The target is a bacterial YlxR domain-containing protein: MTSQTPVRTCVGCREKADQTELVRVALDRSTDPPSVQWDEARRRPGRGAWVHRDPECAARALARGGFARSFRTRVDTAALEEARRLKRQENEGGSEI

The starting design is an 86-residue minibinder: GILRIMRKYVRRLRRVRGSRRRTNRVKREMMRELSELLILPGAEEEWDRATEEVMHEVSGSHFLQDVMEDIDEEAIEIIDAAKRAQ

In silico complex, binder last:
Amino acid sequence: MTSQTPVRTCVGCREKADQTELVRVALDRSTDPPSVQWDEARRRPGRGAWVHRDPECAARALARGGFARSFRTRVDTAALEEARRLKRQENEGGSEI
Amino acid sequence: GILRIMRKYVRRLRRVRGSRRRTNRVKREMMRELSELLILPGAEEEWDRATEEVMHEVSGSHFLQDVMEDIDEEAIEIIDAAKRAQ
């Protein structure tokens, strides 16, 4: 019996996984180049890409230009990087000033 | 072209929502019809343009988003394979 959930390829590690294990990212084309945005609620229009929830997968995708390759265009990853950095700060200390 | 085909099948997918068997049949028919165009020169640009429009049109439905992203992954494999055969 095949899984009822879609199977997607993680941009970071390039392994296939059930969509439930992954987080969607999408392009906001209101800027040039388009901005890569986390889309955890799956409300962003356009083509998506998928990344494991494991933060190492996002880090690998960022380090290797995986989002530009996956979307097949130039992209701006600054917003995605900022959101990832803020989440990492929250996890490491659990503190806010 | 590709956009007209995608829109035709999106309309059919809306009618079979809730039936996995019927959804899979529609997906297979969609891919069979698309595959003839996806192997042609210029297909990648046409596919990217059409997908952008359709993914906007289905953004309010996780069901349609899931199906169209399945189709997108398969379409990209066909386009890439056709490019390698050149």

The site is rich in arginine. The target presents Arg8, Arg24 and Trp50 on strands, and Arg29, Arg42, Pro45, Gly46, Arg47 and Arg72 on loops. The binder faces them mainly with helices 3 and 4, which carry many acidic side chains. Every structure and every effect on binding described here comes from a computer model's assessment of the interface, and none is measured.

What does I76L do on binder helix 4, where Ile76 only grazes target Arg47 and Arg72?

Prediction: It scores above the starting design and is carried forward as the best design so far. Leu76 rests against target Arg72, probably because leucine, branching farther from the backbone, better reaches the arginine's hydrocarbon stem.

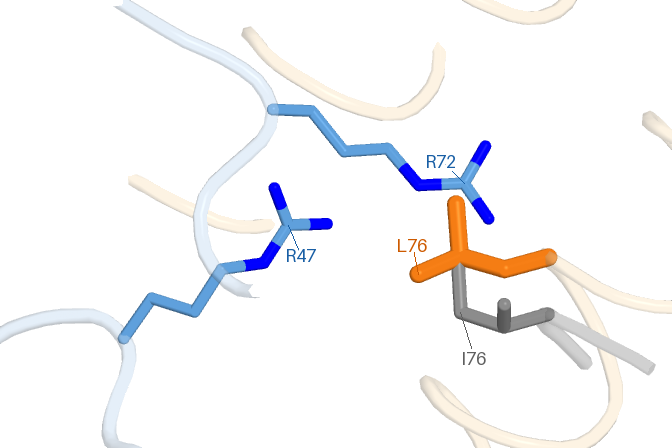
I76L beside target Arg47 and Arg72, with the old side chain gray, the new one orange and target residues blue. Each close-up shows one of several predicted models, with close polar atoms joined by dashes; a bond that most other predictions lack is treated as absent in the text.

What happens with R20I/D66A? Binder Arg20, on helix 2, touches target Gln4. Asp66, on helix 4, touches target Pro6, hydrogen-bonds to Gln19, pairs with Arg42 and makes a backbone hydrogen bond with Arg8.

Prediction: The pair scores far below the best design so far and is dropped. Ile20 still meets target Gln4, but Ala66 retains only the backbone bond. That points to position 66, although the changes are not separated.

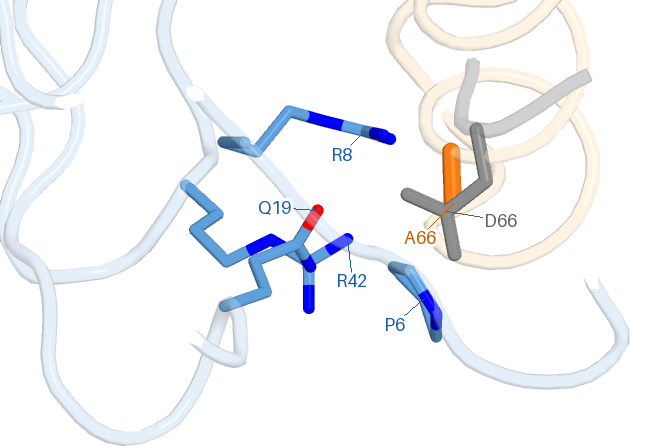
D66A among target Pro6, Arg8, Gln19 and Arg42.

Binder Glu69, on helix 4, forms a salt bridge with target Arg24 and a hydrogen bond with Trp50. How does E69I fare?

Prediction: It is predicted to impair binding severely, and the binder can no longer be placed reliably. Isoleucine can make neither polar bond, which suggests that Glu69 anchors the complex. The glutamate stays.

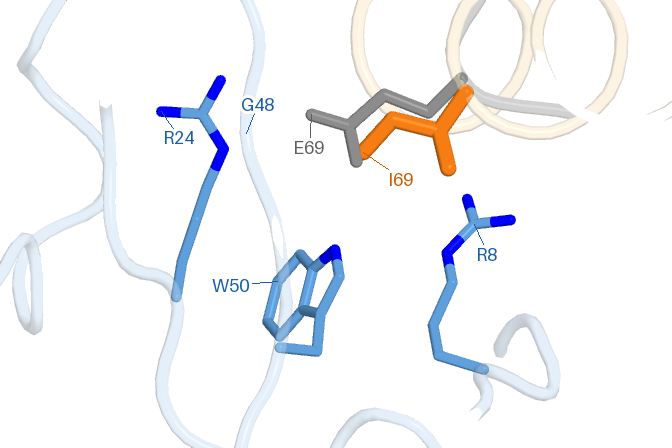
E69I laid onto the earlier design's pose, near target Arg8, Arg24 and Trp50.

What about T51Q/Q65D? Binder Thr51, on helix 3, lies against target Arg47, while Gln65, on helix 4, touches target Arg24 and hydrogen-bonds to Arg42.

Prediction: This trial scores about level with the best design so far and is not kept. Gln51 only brushes target Arg47, Asp65 only brushes Arg42, and binder His62 leaves Arg42. Binder Glu69 may compensate, gaining a salt bridge to target Arg8 and packing against Trp50.

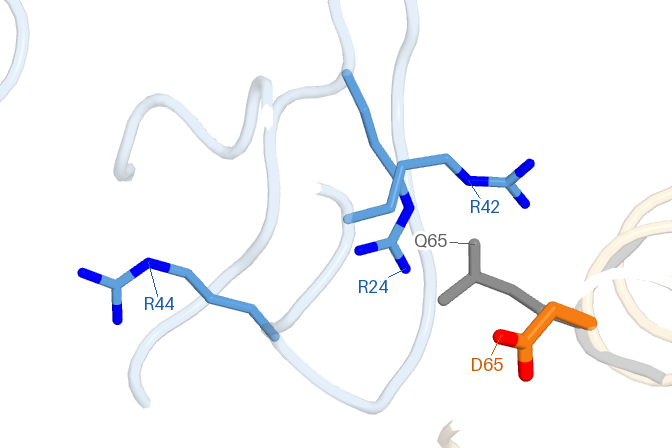
Q65D near target Arg24, Arg42 and Arg44.

With binder Leu76 resting on target Arg72, what follows from L76V?

Prediction: Valine scores below leucine, which remains. Val76 scarcely reaches target Arg72, and binder Gln65 loses contact with target Arg24. Like isoleucine, valine branches next to the backbone, so reach and shape seem to matter beyond hydrophobicity alone.

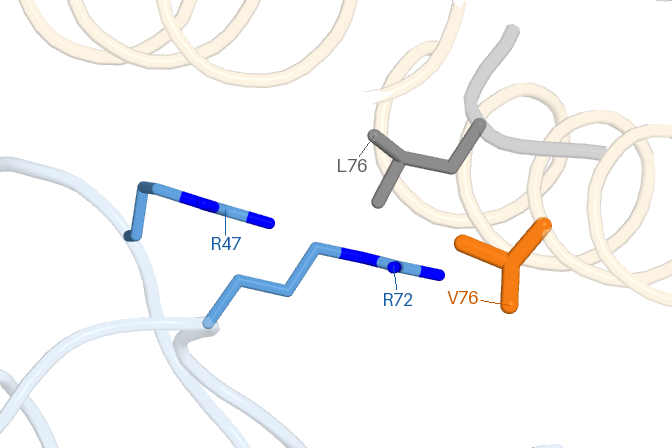
L76V beside target Arg47 and Arg72.

Binder Asp72, on helix 4, forms a salt bridge with target Arg47. What is the effect of D72Y?

Prediction: The change is predicted to impair binding and is set aside. Tyr72 lies against target Arg47 and hydrogen-bonds to it, but these neutral contacts apparently do not replace a charge pair.

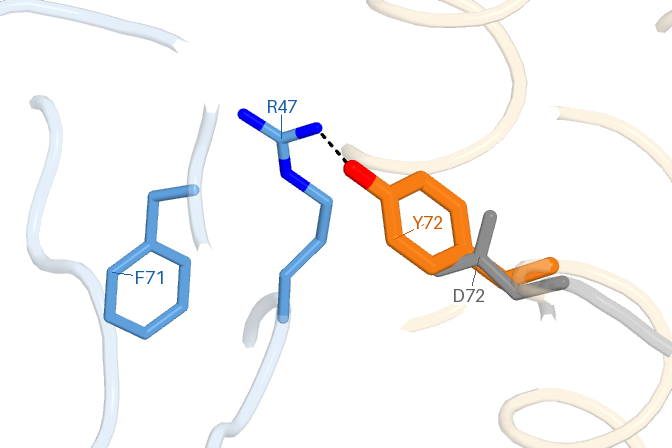
D72Y with target Arg47 and Phe71.

How does D70E affect the design, given that binder Asp70, on helix 4, pairs with target Arg8?

Prediction: Modelled binding is essentially unchanged, and Asp70 stays. The longer Glu70 hardly contacts target Arg8, but binder Asp66 takes up that salt bridge, perhaps covering the loss. Binder Met55 and His56 also gain contacts with target Arg47 and Gly46, respectively.

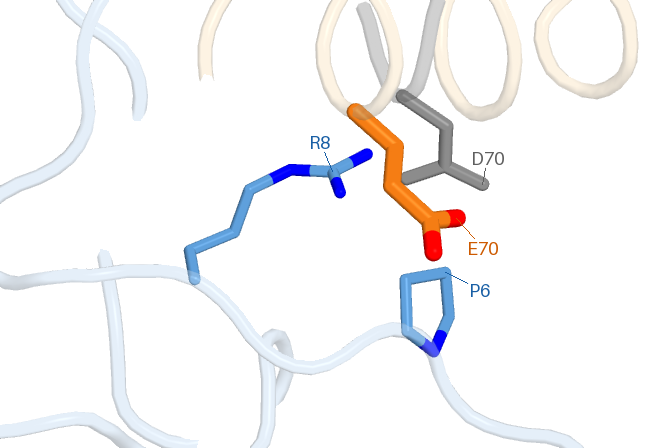
D70E near target Pro6 and Arg8.

What if D72S puts a small polar side chain in place of binder Asp72, the partner of target Arg47?

Prediction: It scores below the best design so far and is discarded. Ser72 has no consistent contact with the target. With both a large and a small neutral residue falling short, negative charge is the likely requirement.

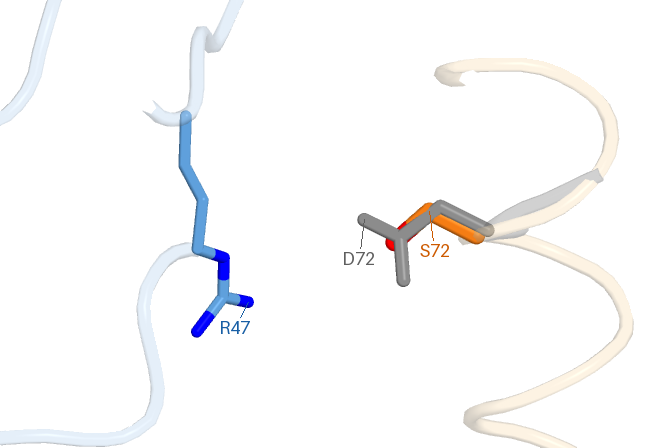
D72S opposite target Arg47.

Where does Q65W/E69D lead? Binder Gln65 contacts target Arg24 and Arg42, and binder Glu69 bonds to target Arg24 and Trp50.

Prediction: Together the changes are predicted to impair binding, and neither is kept. Trp65 spreads over target Arg24 and the stretch from Arg42 to Pro45, while binder Ser59 loses Pro45. Asp69 keeps its charge but makes neither of the glutamate's bonds. Being one carbon shorter may cost more than the tryptophan adds, though the pair leaves that open.

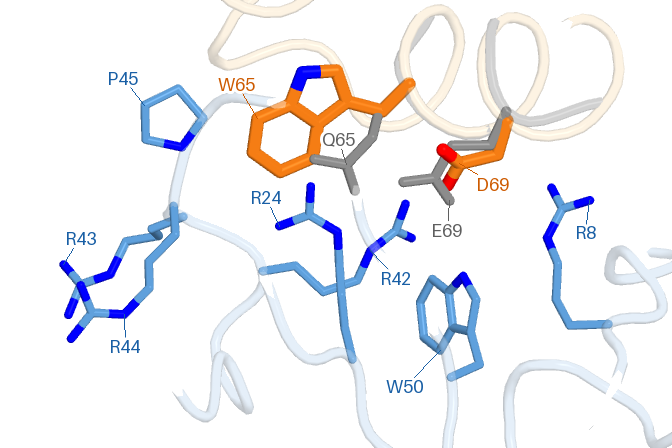
Q65W/E69D amid target Arg8, Arg24, Arg42 to Pro45, and Trp50.

Binder Thr51 sits against target Arg47. What does T51R do there?

Prediction: The variant scores far below the best design so far, so Thr51 stays. Arg51 still touches target Arg47, and binder Gln65 slips off target Arg24. These contacts hardly explain so large a drop, but repulsion from the arginine-rich surface is plausible, since neutral glutamine is tolerated in T51Q/Q65D.

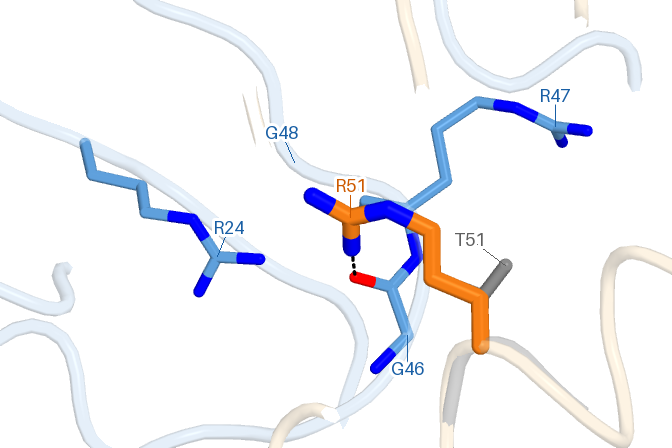
T51R near target Arg24, Gly46 and Arg47, with the old binder laid onto the new pose.

In the loop between helices 3 and 4, binder Ser59 touches target Pro45. How does S59L compare?

Prediction: It scores about the same and is not adopted. Leu59 reaches target Arg43 as well as Pro45, and binder Glu69 pairs with target Arg8, but binder Gln65 loses target Arg24. The gains and the loss may cancel.

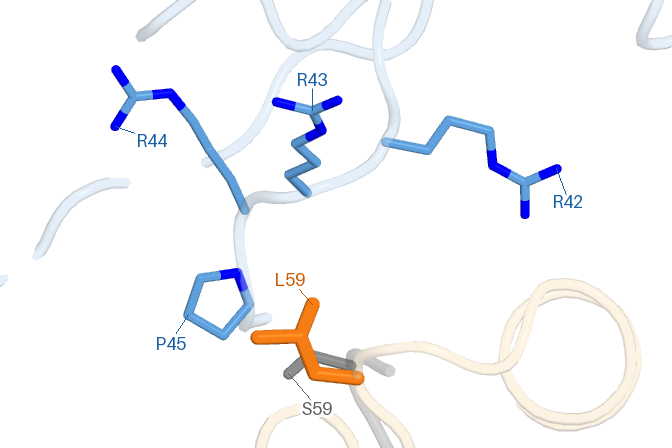
S59L alongside target Arg42 to Pro45.

What comes of E52D/D66N? Binder Glu52, on helix 3, leans on target Arg29 and forms a salt bridge with it, while binder Asp66 engages target Pro6, Arg8, Gln19 and Arg42.

Prediction: The pair is predicted to improve binding, and both changes are carried forward. Asp52 touches target Arg29 without the salt bridge. Asn66 keeps the aspartate's partners, now meeting target Arg42 through a hydrogen bond. The contacts do not explain the gain, and neither change can be credited alone.

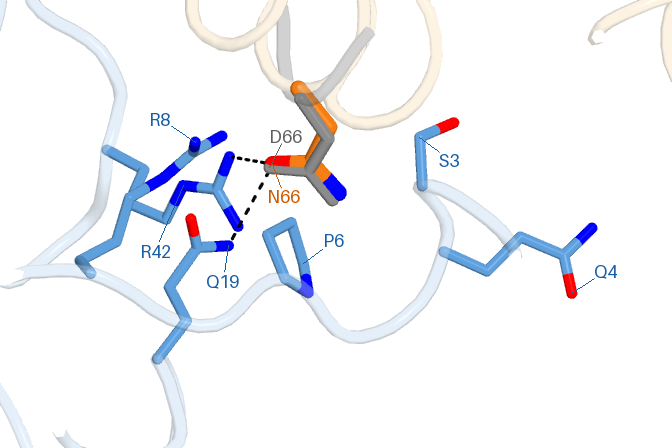
D66N among target Pro6, Arg8, Gln19 and Arg42.

Binder Asp48, on helix 3, now forms salt bridges with target Arg29 and Arg47. What happens with D48L?

Prediction: It scores above the best design so far and takes its place. Leu48 nestles against target Arg47 and Arg72. Arginine offers a nonpolar stem as well as a charged tip, and covering the stems here appears to be worth more than the lost salt bridges.

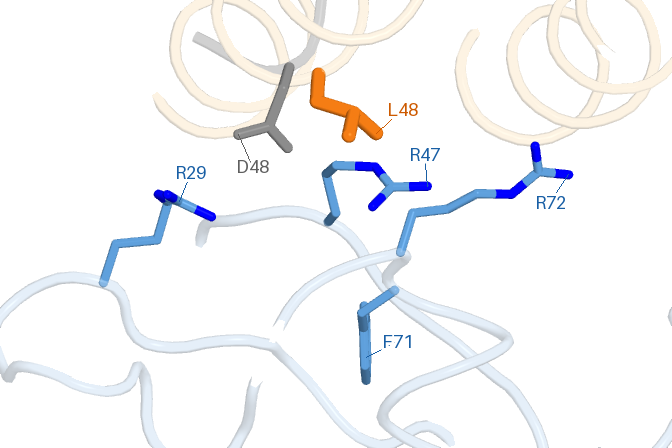
D48L with target Arg29, Arg47, Phe71 and Arg72.

How does D72Y/D80H fare? On binder helix 4, Asp72 pairs with target Arg47, and Asp80 with target Arg72.

Prediction: The combination scores below the best design so far and is dropped. Hydrogen bonds replace both salt bridges, and Tyr72 also lies on target Arg47 and bonds to the backbone of Ser70. Other polar contacts appear, but binder Leu48 loses target Arg47 and binder Gln65 loses target Arg24. The result agrees with D72Y alone, leaving the share of D80H unknown.

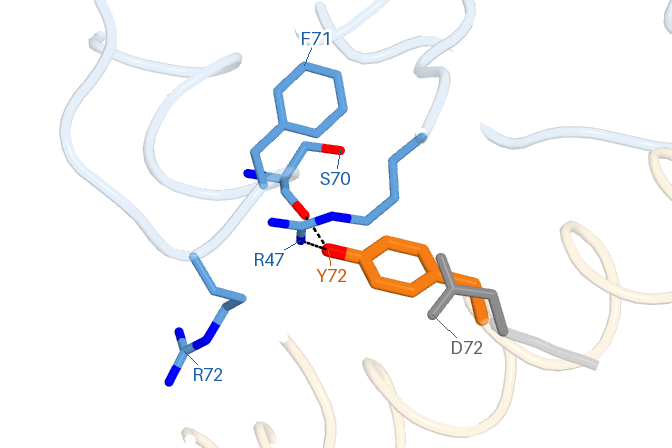
D72Y beside target Arg47, Ser70, Phe71 and Arg72.

Binder Asn66 touches target Pro6 and bonds with Arg8, Gln19 and Arg42. What does N66S bring?

Prediction: Serine is predicted to impair binding, so Asn66 remains. Ser66 bonds only with target Arg8 and is probably too short to span the other partners, much like alanine.

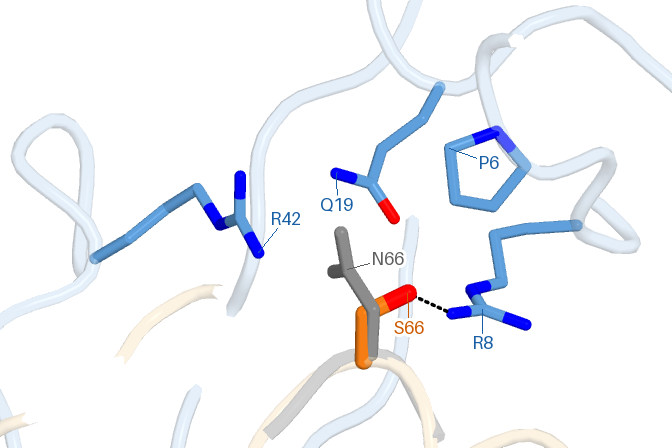
N66S near target Pro6, Arg8, Gln19 and Arg42.

What is the effect of E44D, where binder Glu44, on helix 3, forms a salt bridge with target Arg72?

Prediction: Aspartate scores below glutamate and is not kept. Asp44 finds no stable partner, presumably for lack of reach. Binder Lys83 no longer sits near the like charge of target Arg72, but any relief seems insufficient.

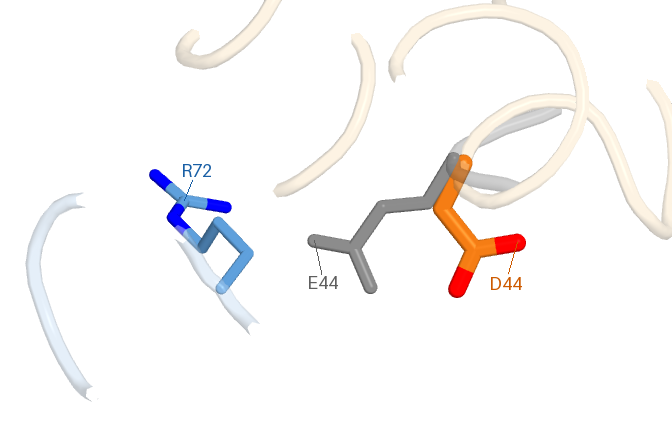
E44D opposite target Arg72.

With binder Glu69 bonded to target Arg24 and Trp50, how does E69S turn out?

Prediction: It is predicted to impair binding, and Glu69 stays. Ser69 loses both bonds and merely skims target Arg8, although binder Arg20 gains a hydrogen bond to the backbone of target Thr2. Position 69 appears to need both length and charge.

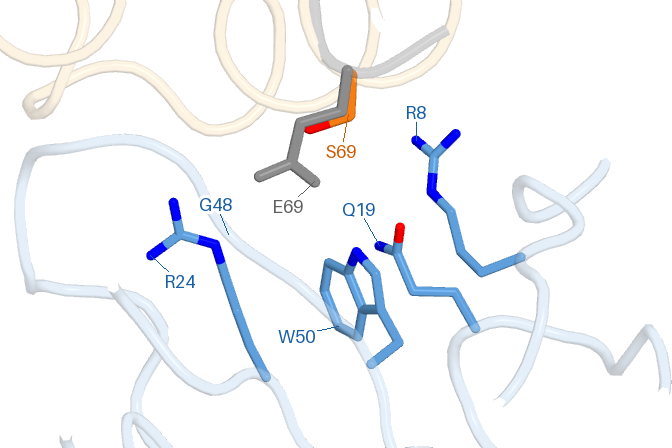
E69S amid target Arg8, Arg24 and Trp50.

What does S59A/Q65R do? Binder Ser59 touches target Pro45, and binder Gln65 rests on target Arg24 and hydrogen-bonds to Arg42.

Prediction: The pair scores below the best design so far and is set aside. Ala59 keeps its contact. Arg65 pairs with target Asp39 and bonds to the backbone of Arg42 and Arg44, and binder Glu69 gains contacts with target Arg8 and Trp50. However, Arg65 brings positive charge against target Arg24, and binder Asn66 loses its bond to target Arg42. These costs may dominate, though neither change is tested alone.

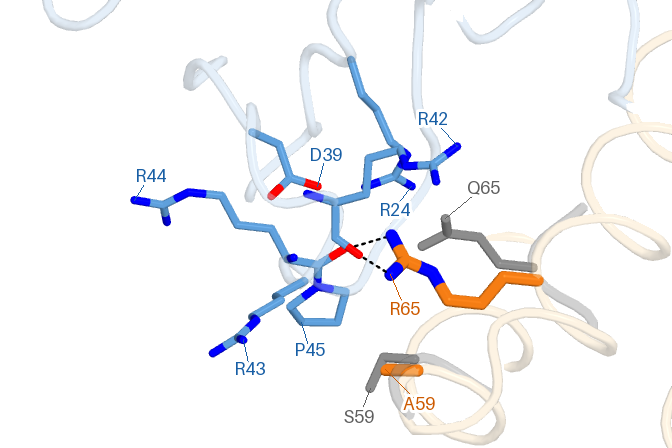
S59A/Q65R near target Arg24, Asp39 and Arg42 to Pro45.

The best design overall carries D48L/E52D/D66N/I76L, scores far above the start and has a confidently predicted interface: GILRIMRKYVRRLRRVRGSRRRTNRVKREMMRELSELLILPGAEEEWLRATDEVMHEVSGSHFLQNVMEDIDEEALEIIDAAKRAQ

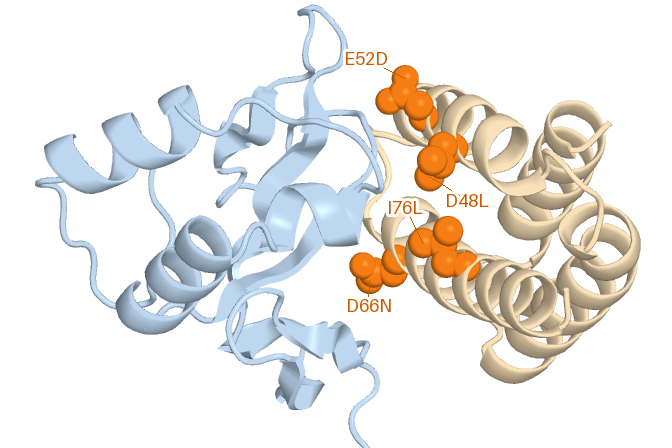
The final complex, with the target pale blue, the binder pale orange and side chains that differ from the start as orange spheres.

What, then, does this target want from a binder? The predictions favor acids that reach its arginines: Glu69 for target Arg24 and Trp50, Asp72 for target Arg47, and Glu44 for target Arg72. They also favor leucine at binder position 48, against target Arg47 and Arg72, and at 76, against target Arg72. Position 66 appears to suit a polar side chain that spans target Pro6, Gln19 and Arg42, as asparagine does in the design that also carries Asp52. Binder positions 59 and 70 seem more tolerant.

The predictions argue against shortening Glu44, Asn66 or Glu69, removing the charge at 69 or 72, and branching close to the backbone at 76. They also disfavor arginine at binder position 51, and possibly at 65, where it faces the target's own positive charges.